Mutational analysis of a minibinder against a FeoA-like protein

The target was a ferrous iron transporter FeoA-like domain-containing protein from Bacillota.

Target sequence: MENQNTLNKIKSNNYVEVINLDVNGDMRRRFLDLGIIKGTRIKILYRSPLGDPRAYLIRGAVIAIRDEEAEHIYVQSINKEMN

Starting binder sequence: MGYKIIKAAQLYVDENGDDNLLVFVSVLTPDKYILLMQYNLKTGKIIAKLIKDGKIIKTIVKENKKDLTPEEIESDEFINKILKELLQ

Co-folded model of the target and the binder:
């Protein structure tokens, strides 16, 4: 599976950096309004008690993103010394 | 009157180095909502967001709540109080 670097595949308590968004239209606009752009750093938090959506720390705010949305956000790992 | 809820709580460190509590609530009745509540333990700031169908429909902010404990913030009593305020 070649999707291991999409946001929805990253384990909790890891930091990542956004490299690309694979969406257009309203979803892209929503991501941009949330500050999700190339270079944005995101901390992966816990899933909803029901499994989806998942919480993410983005620019000081905790945001819920469903996996079907997060799979369009391509990320790369960043250094873990910030744990 | 109360809400039927399921919750999870997580401590995390934010970008300023402050300890925070995330309380993630799935509300099951009377209608399906998500409540995301973040509490900054250093400042006492609480941000509670009510979400319906993936959209934030209301946000409340409470300042200077340093006298509350994480246990109180994640309690069903506190959560129901916040939900009542958000849903009125």
């Amino acid at each position: 599976m070649e999707n291991q670097n999409t946001l929805n595949k990253i384990k909790s308590n890891n930091y990542v950096e956004v490299i690309n968004l694979d969406v257009n239209g309203d979803m892209r606009r929503r991501f941009l309004d949330l500050g999700i752009i190339k270079g944005t750093r995101i901390k992966i938090l816990y899933r909803s008690p029901l499994g989806d959506p998942r919480a993410y720390l983005i620019r000081g705010a905790v945001i819920a993103i469903r996996d079907e949305e997060a799979e369009h956000i391509y990320v790369q790992s960043i250094n873990k010394e910030m744990n | 009157m109360g809400y039927k809820i399921i919750k999870a709580a997580q401590l995390y460190v934010d970008e300023n180095g402050d300890d925070n509590l995330l309380v993630f609530v799935s509300v099951l009745t009377p209608d399906k909502y998500i409540l995301l509540m973040q509490y900054n333990l250093k400042t006492g700031k609480i941000i509670a967001k009510l979400i319906k169908d993936g959209k934030i429909i209301k946000t409340i902010v409470k300042e200077n709540k340093k006298d509350l404990t994480p246990e109180e913030i994640e309690s069903d009593e506190f959560i129901n109080k916040i939900l009542k305020e958000l849903l009125q």

All structures and binding effects were computed rather than measured, and may be mistaken.

The first design carried the binder mutations Gln10→Arg and Tyr12→Leu. Gln10 had hydrogen-bonded to target Asn13 and Tyr46, while Tyr12 had rested against target Leu45 and Leu57. The result was a large loss of predicted affinity. No reliable pose emerged, so neither mutation could be singled out.

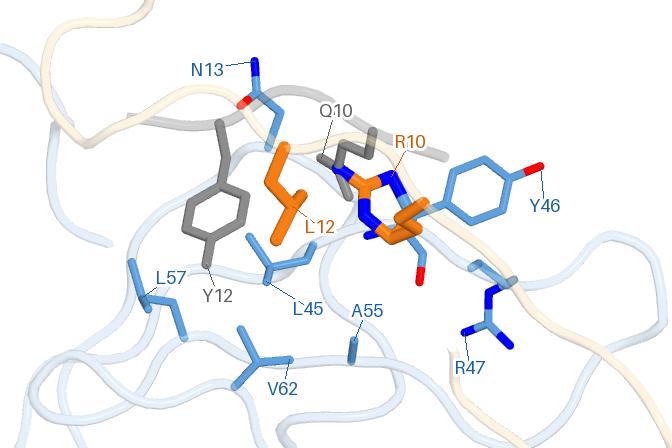
Gln10→Arg and Tyr12→Leu near target Asn13, Leu45, Tyr46 and Leu57, with old side chains gray, new ones orange and target residues blue. Throughout, dashed lines are the polar contacts of just the one model drawn; a bond that most other predictions lack is treated as absent in the text.

The second design combined Leu22→Trp, Leu28→Val and Lys49→Tyr. Leu22 had contacted target Leu45 and Val62, Leu28 had grazed target Leu50, and Lys49 had hydrogen-bonded to the backbone of target Val62. Modelled target engagement was reduced. The binder could not be placed with confidence, possibly because of tryptophan's bulk or the removal of the lysine's hydrogen bond.

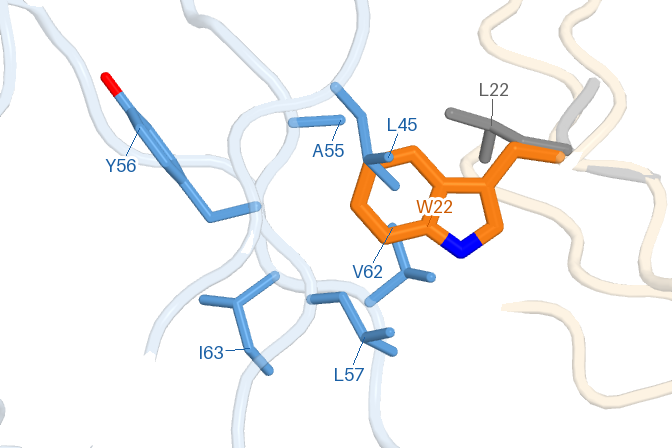
Leu22→Trp, overlaid on the earlier pose, near target Leu45, Leu57 and Val62.

Asp14→Leu, Phe24→His and Ser26→Phe followed. Asp14 had brushed target Leu57, Phe24 had nestled against target Arg47 to Pro49 and Pro53 to Ala55, and Ser26 had hydrogen-bonded to target Ser48. These mutations were expected to weaken binding greatly. The pose was uncertain, and the more polar histidine may have been a poor substitute for the phenyl ring.

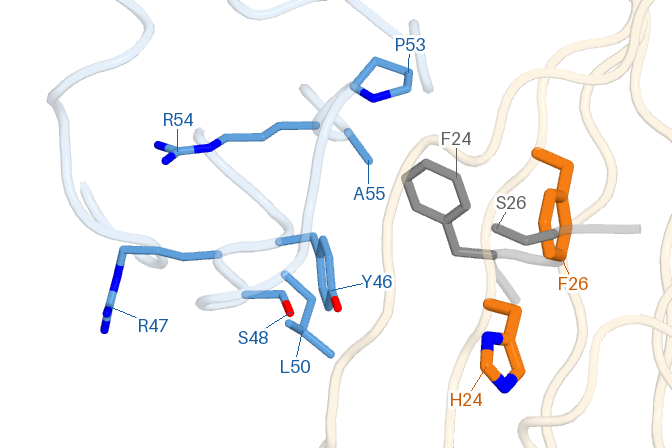
Phe24→His and Ser26→Phe near target Arg47, Ser48, Leu50 and Pro53.

Glu15→Tyr and Ile34→Arg replaced a glutamate that had hydrogen-bonded to the target backbone at Arg59 and Gly60, and an isoleucine that had lain against target Pro53. The pair was predicted to harm binding. No dependable complex resulted, although a charged arginine plausibly suited the nonpolar proline less well.

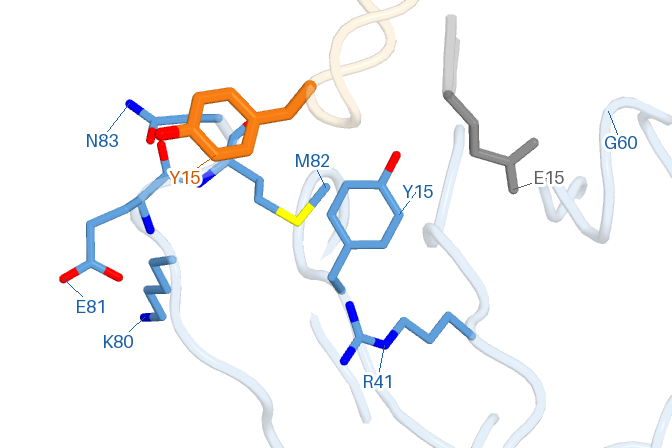
Glu15→Tyr, overlaid on the earlier pose, near target Tyr15, Arg41 and Gly60.

Glu15→Phe altered the same loop residue, while Gln38→Met replaced an amide hydrogen-bonded to the target backbone at Gly60 and Val62. In the model, they strongly disfavored binding. The interface was unresolved, but neither new side chain could be expected to reproduce the original hydrogen bonds.

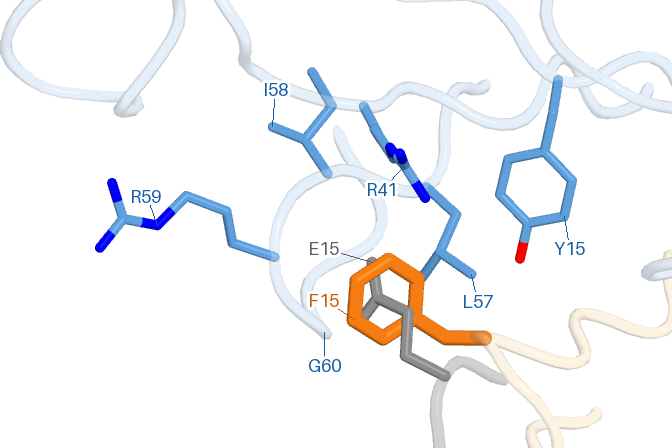
Glu15→Phe, overlaid on the earlier pose, near target Tyr15, Arg59 and Gly60.

Ser26→Lys and Lys49→Asn changed the hydrogen-bonding partners of target Ser48 and Val62, respectively. Predicted affinity stood below that of the running best, still the starting design. Without a trustworthy pose the cause was unclear, though asparagine may have been too short to reach the target backbone.

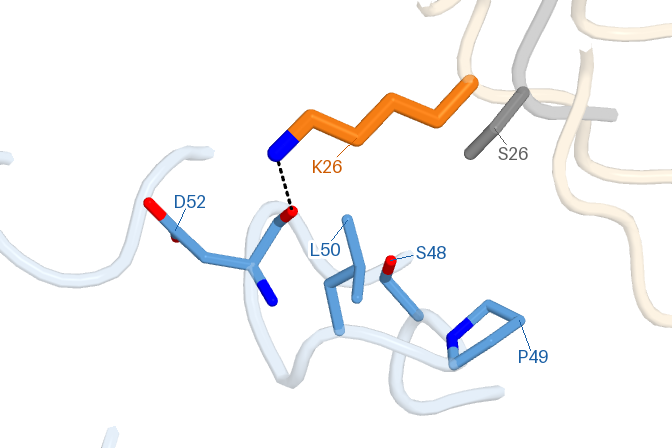
Ser26→Lys near target Ser48, Pro49, Leu50 and Asp52.

The seventh design paired Val13→Gln with Ser26→Met. Val13 had only skimmed target Tyr15, Lys43 and Leu57, whereas Ser26 had engaged target Ser48 and Leu50. Predicted affinity rose, and this design became the running best. The Gln13 backbone hydrogen-bonded to target Lys43, Met26 lay along target Ser48, Pro49 and Leu50, and binder Ile6 also reached that leucine. Together these additions apparently outweighed binder Gln10's loss of its side-chain hydrogen bonds and its contact with target Leu45.

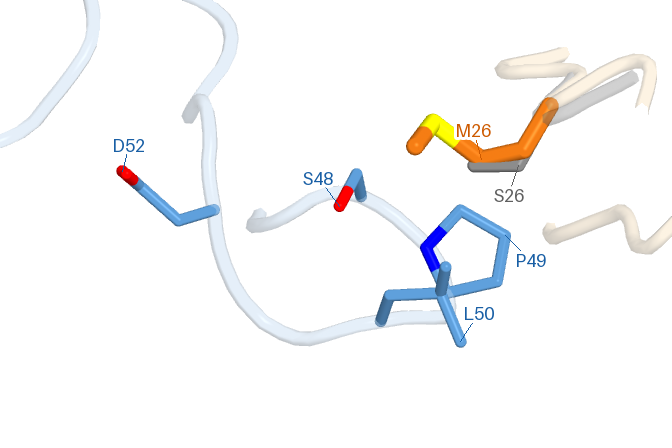
Ser26→Met near target Ser48, Pro49, Leu50 and Asp52.

Gln10→Lys was then tested alone, at a residue that lay against target Tyr46 and hydrogen-bonded to it through the binder's backbone. Modelled engagement improved, and the mutation was carried forward. Lysine kept both interactions, while binder Ile6 and Leu22 lost their packing with target Leu50 and Leu45, respectively. The contacts did not explain the gain.

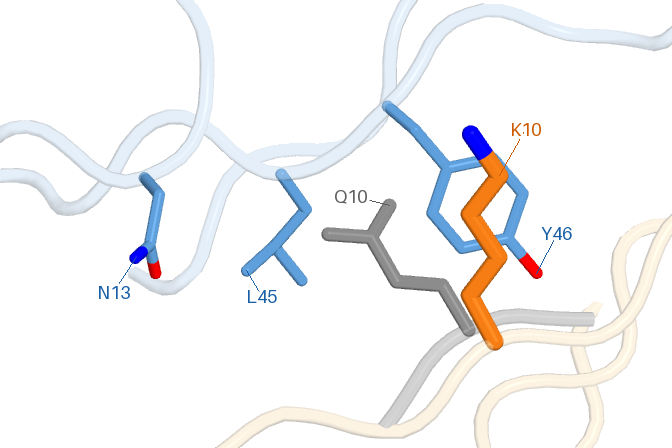
Gln10→Lys near target Asn13, Leu45 and Tyr46.

Lys10→Ile and Leu36→Ile replaced that lysine and a leucine resting on target Val62 and Ala64. They were expected to weaken binding severely. No convincing pose was found, and branching close to the backbone may have fitted poorly at either site.

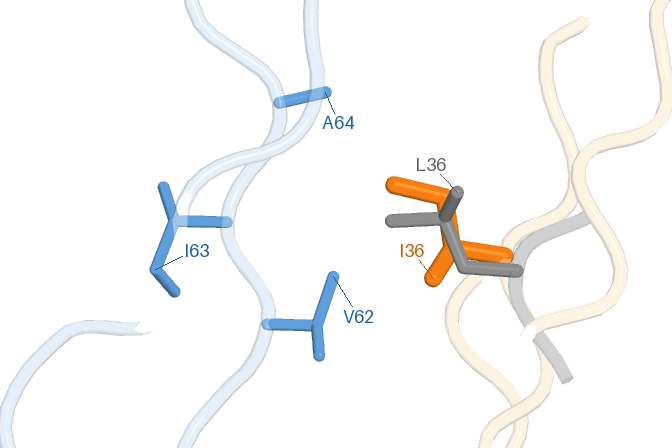
Leu36→Ile near target Val62, Ile63 and Ala64.

Lys7→Arg and Leu28→Ile changed residues in marginal contact with target Pro49 and Leu50, respectively. The combination was computed to be very harmful to binding. Both contacts stayed marginal and binder Leu22 regained target Leu45, leaving so large a penalty unexplained.

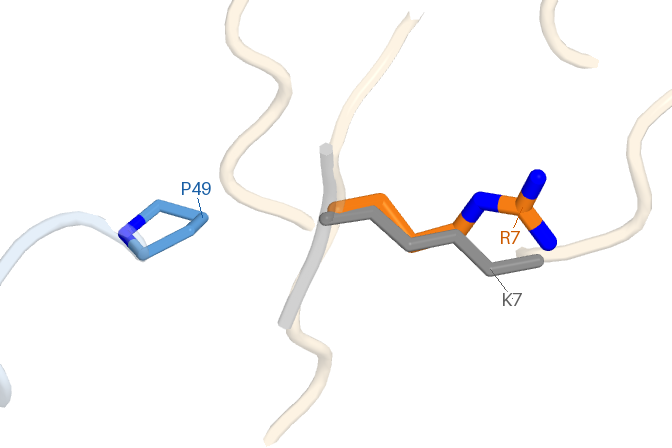
Lys7→Arg near target Pro49.

Glu15→Asp and Met26→Asp came next. Glu15 had hydrogen-bonded to the backbone of target Gly60, and Met26 had covered the target loop from Ser48 to Leu50. The mutations favored predicted binding, and both entered the running best. Asp15 made only glancing contacts, but Asp26 hydrogen-bonded to target Ser48 and the backbone of Leu50 while still packing against that leucine. A carboxylate suits hydroxyl and backbone amide donors, which may have offset the loss of binder Phe24's contact with target Pro49 and binder Gln38's bond to target Val62. The two mutations' contributions were not separated.

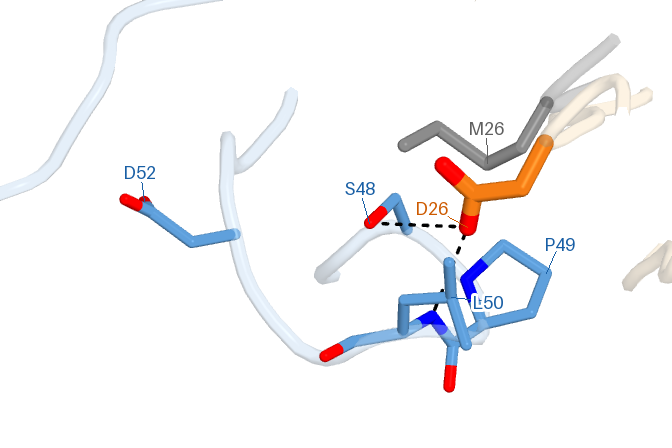
Met26→Asp near target Ser48, Pro49, Leu50 and Asp52.

The twelfth design carried Lys10→Leu, Phe24→Asp and Leu36→Trp. Lys10 had engaged target Tyr46, Phe24 had spanned target Tyr46 to Ser48 and Pro53 to Ala55, and Leu36 had met target Val62 and Ala64. Predicted affinity stood far below that of the running best. The binding mode was undetermined, and either the missing phenyl ring or crowding by tryptophan could have contributed.

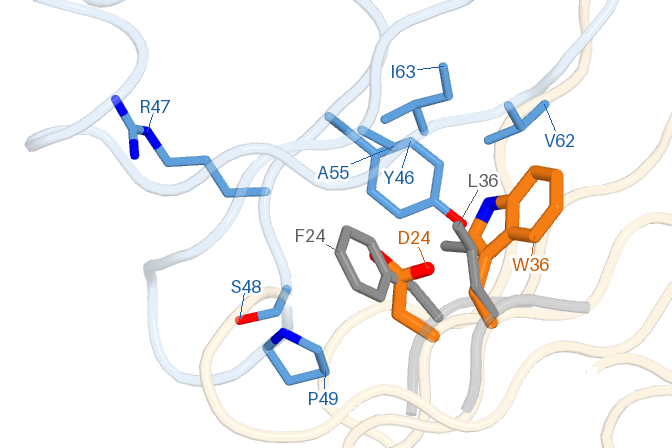
Phe24→Asp and Leu36→Trp, overlaid on the earlier pose, near target Tyr46, Ser48, Ala55 and Val62.

Phe24→Glu changed only the aromatic residue lying between those two target segments. It brought a large loss of predicted affinity and no reliable pose. This isolated result suggested that the site needed a broad nonpolar surface and could not repay the cost of burying a carboxylate, despite the neighboring target arginines.

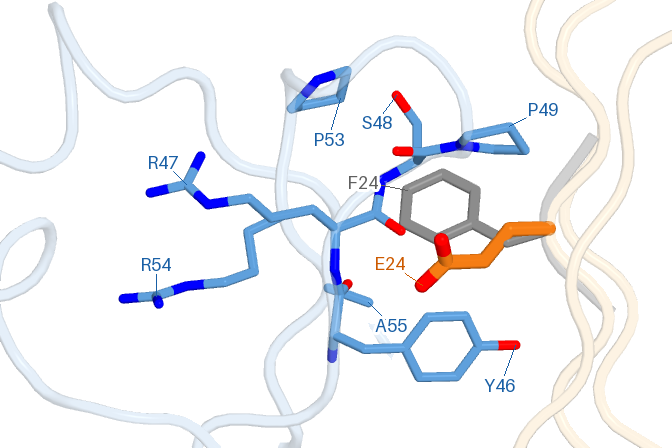
Phe24→Glu, overlaid on the earlier pose, near target Arg47, Ser48, Pro53 and Arg54.

Lys7→Tyr and Val23→Met altered residues that had lightly touched target Pro49 and Tyr46, respectively. Modelled engagement was reduced relative to the running best. The replacements made the same faint contacts, which offered no reason for the decline.

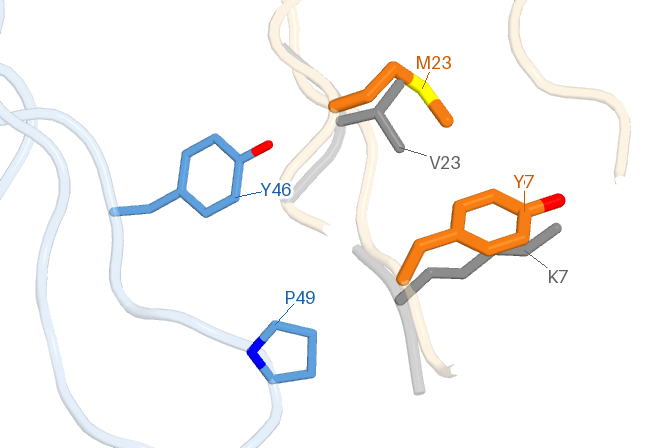
Lys7→Tyr and Val23→Met near target Pro49 and Tyr46.

Asp26→Gly was introduced alone, at the residue hydrogen-bonded to target Ser48 and Leu50. It was expected to weaken binding sharply. Glycine scarcely reached the loop, and renewed packing by binder Ile6, Leu22 and Phe24 did not compensate. Since methionine had also served here, the position probably needed a side chain that engaged the loop, although glycine may also have loosened the binder's strand.

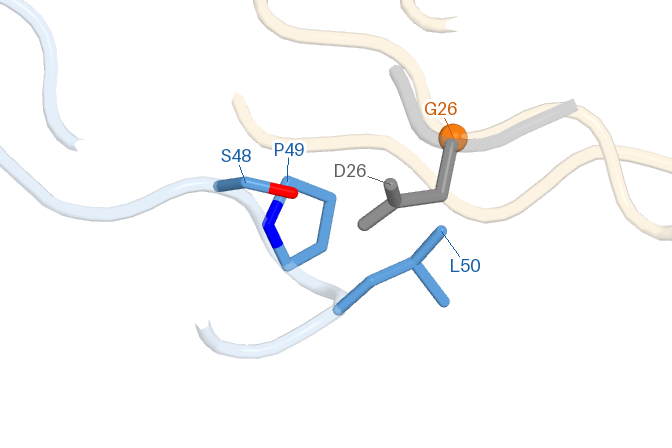
Asp26→Gly near target Ser48, Pro49 and Leu50.

Lys10→Leu and Tyr12→Met replaced the lysine beside target Tyr46 and the ring covering target Leu45, Leu57 and Val62. They were predicted to be highly detrimental to binding. Leu10 still met target Tyr46 but lacked the backbone hydrogen bond, and Met12 no longer reached target Val62. These losses seemingly outweighed a new bond from binder Asp15 to the backbone of target Gly60.

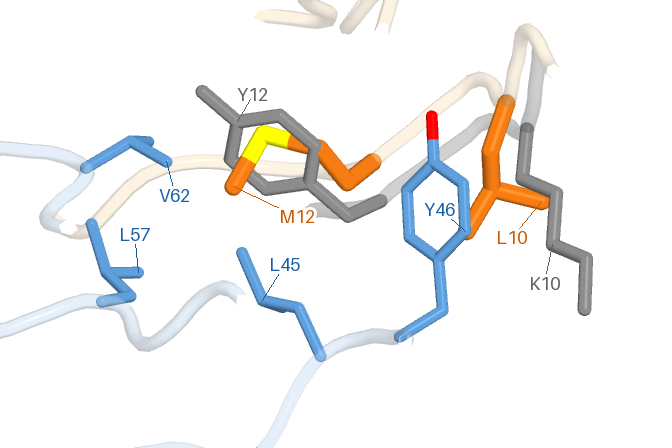
Lys10→Leu and Tyr12→Met near target Leu45, Tyr46, Leu57 and Val62.

Lys10→Ile and Asp26→His again changed the partners of target Tyr46 and of the target's Ser48 to Leu50 loop. They strongly disfavored modelled binding. His26 packed along the loop and bonded to target Ser48, but not to the Leu50 backbone. Binder Ile10 and Ala8 both lacked the earlier backbone bonds to target Tyr46, suggesting that extra packing around the loop could not replace the lost hydrogen bonds.

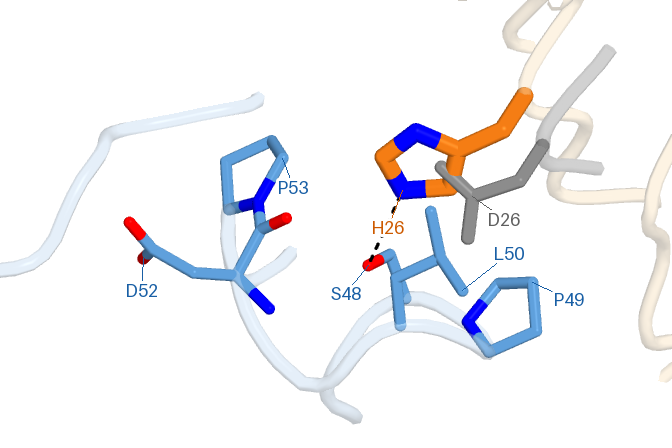
Asp26→His near target Ser48, Pro49, Leu50 and Pro53.

Ile6→Lys, Ala8→Ile and Gln38→Tyr were tested together. Ile6 had contacted target Pro49, the Ala8 backbone had hydrogen-bonded to target Tyr46, and Gln38 had rested on target Val62. Predicted affinity stood above that of the running best, and all three were retained. Lys6 preserved the proline contact, while Ile8 kept the backbone bond and added packing against target Tyr46 and Pro49. Tyr38 covered target Ala61 and Val62 and hydrogen-bonded to the latter's backbone. Fuller packing alongside these bonds probably helped, though no single mutation could be credited.

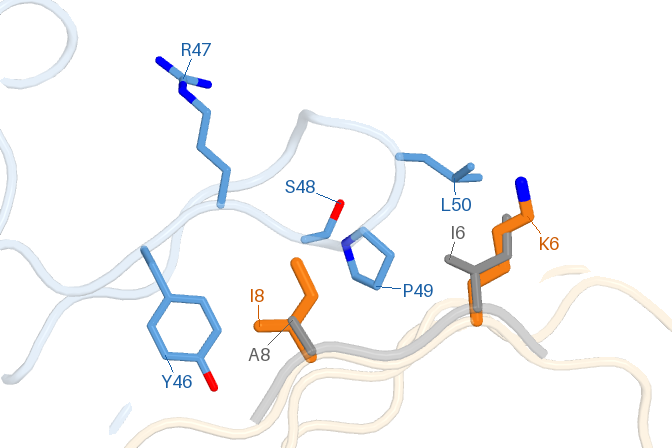
Ile6→Lys and Ala8→Ile near target Tyr46, Pro49 and Leu50.

This last design was the best overall, with a confidently modelled interface and predicted binding far better than at the start. Its net mutations were Ile6→Lys, Ala8→Ile, Gln10→Lys, Val13→Gln, Glu15→Asp, Ser26→Asp and Gln38→Tyr.

Final binder sequence: MGYKIKKIAKLYQDDNGDDNLLVFVDVLTPDKYILLMYYNLKTGKIIAKLIKDGKIIKTIVKENKKDLTPEEIESDEFINKILKELLQ

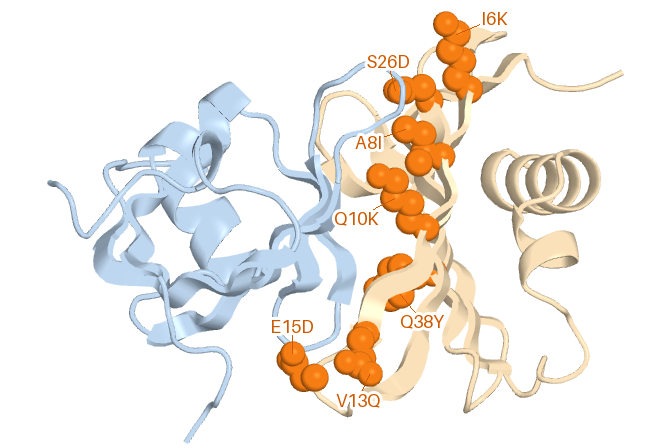
The final complex, with the target pale blue, the binder pale orange and side chains that differ from the start shown as orange spheres.

Overall, the predictions favored a binder sheet that hydrogen-bonded through its backbone to target Lys43 and Tyr46 and covered the adjoining nonpolar surface. Single mutations gave the clearest support to three binder residues: aromatic Phe24 between target Tyr46 and Ala55, Asp26 accepting hydrogen bonds from target Ser48 and Leu50, and Lys10 beside target Tyr46. With less direct evidence, the models favored binder Ile8 against target Pro49, binder Tyr12 over target Leu45 and Leu57, and binder Ile34 on target Pro53. Around target Val62, they favored leucines at binder positions 22 and 36, with Tyr38 and Lys49 as hydrogen-bond donors.

The predictions argued against an acidic residue at binder position 24 and glycine at 26. Leucine or isoleucine at 10 also accompanied large predicted losses, although always alongside other mutations. Added hydrophobic contact was not favored when hydrogen bonds to target Tyr46 and the neighboring loop were lost with it.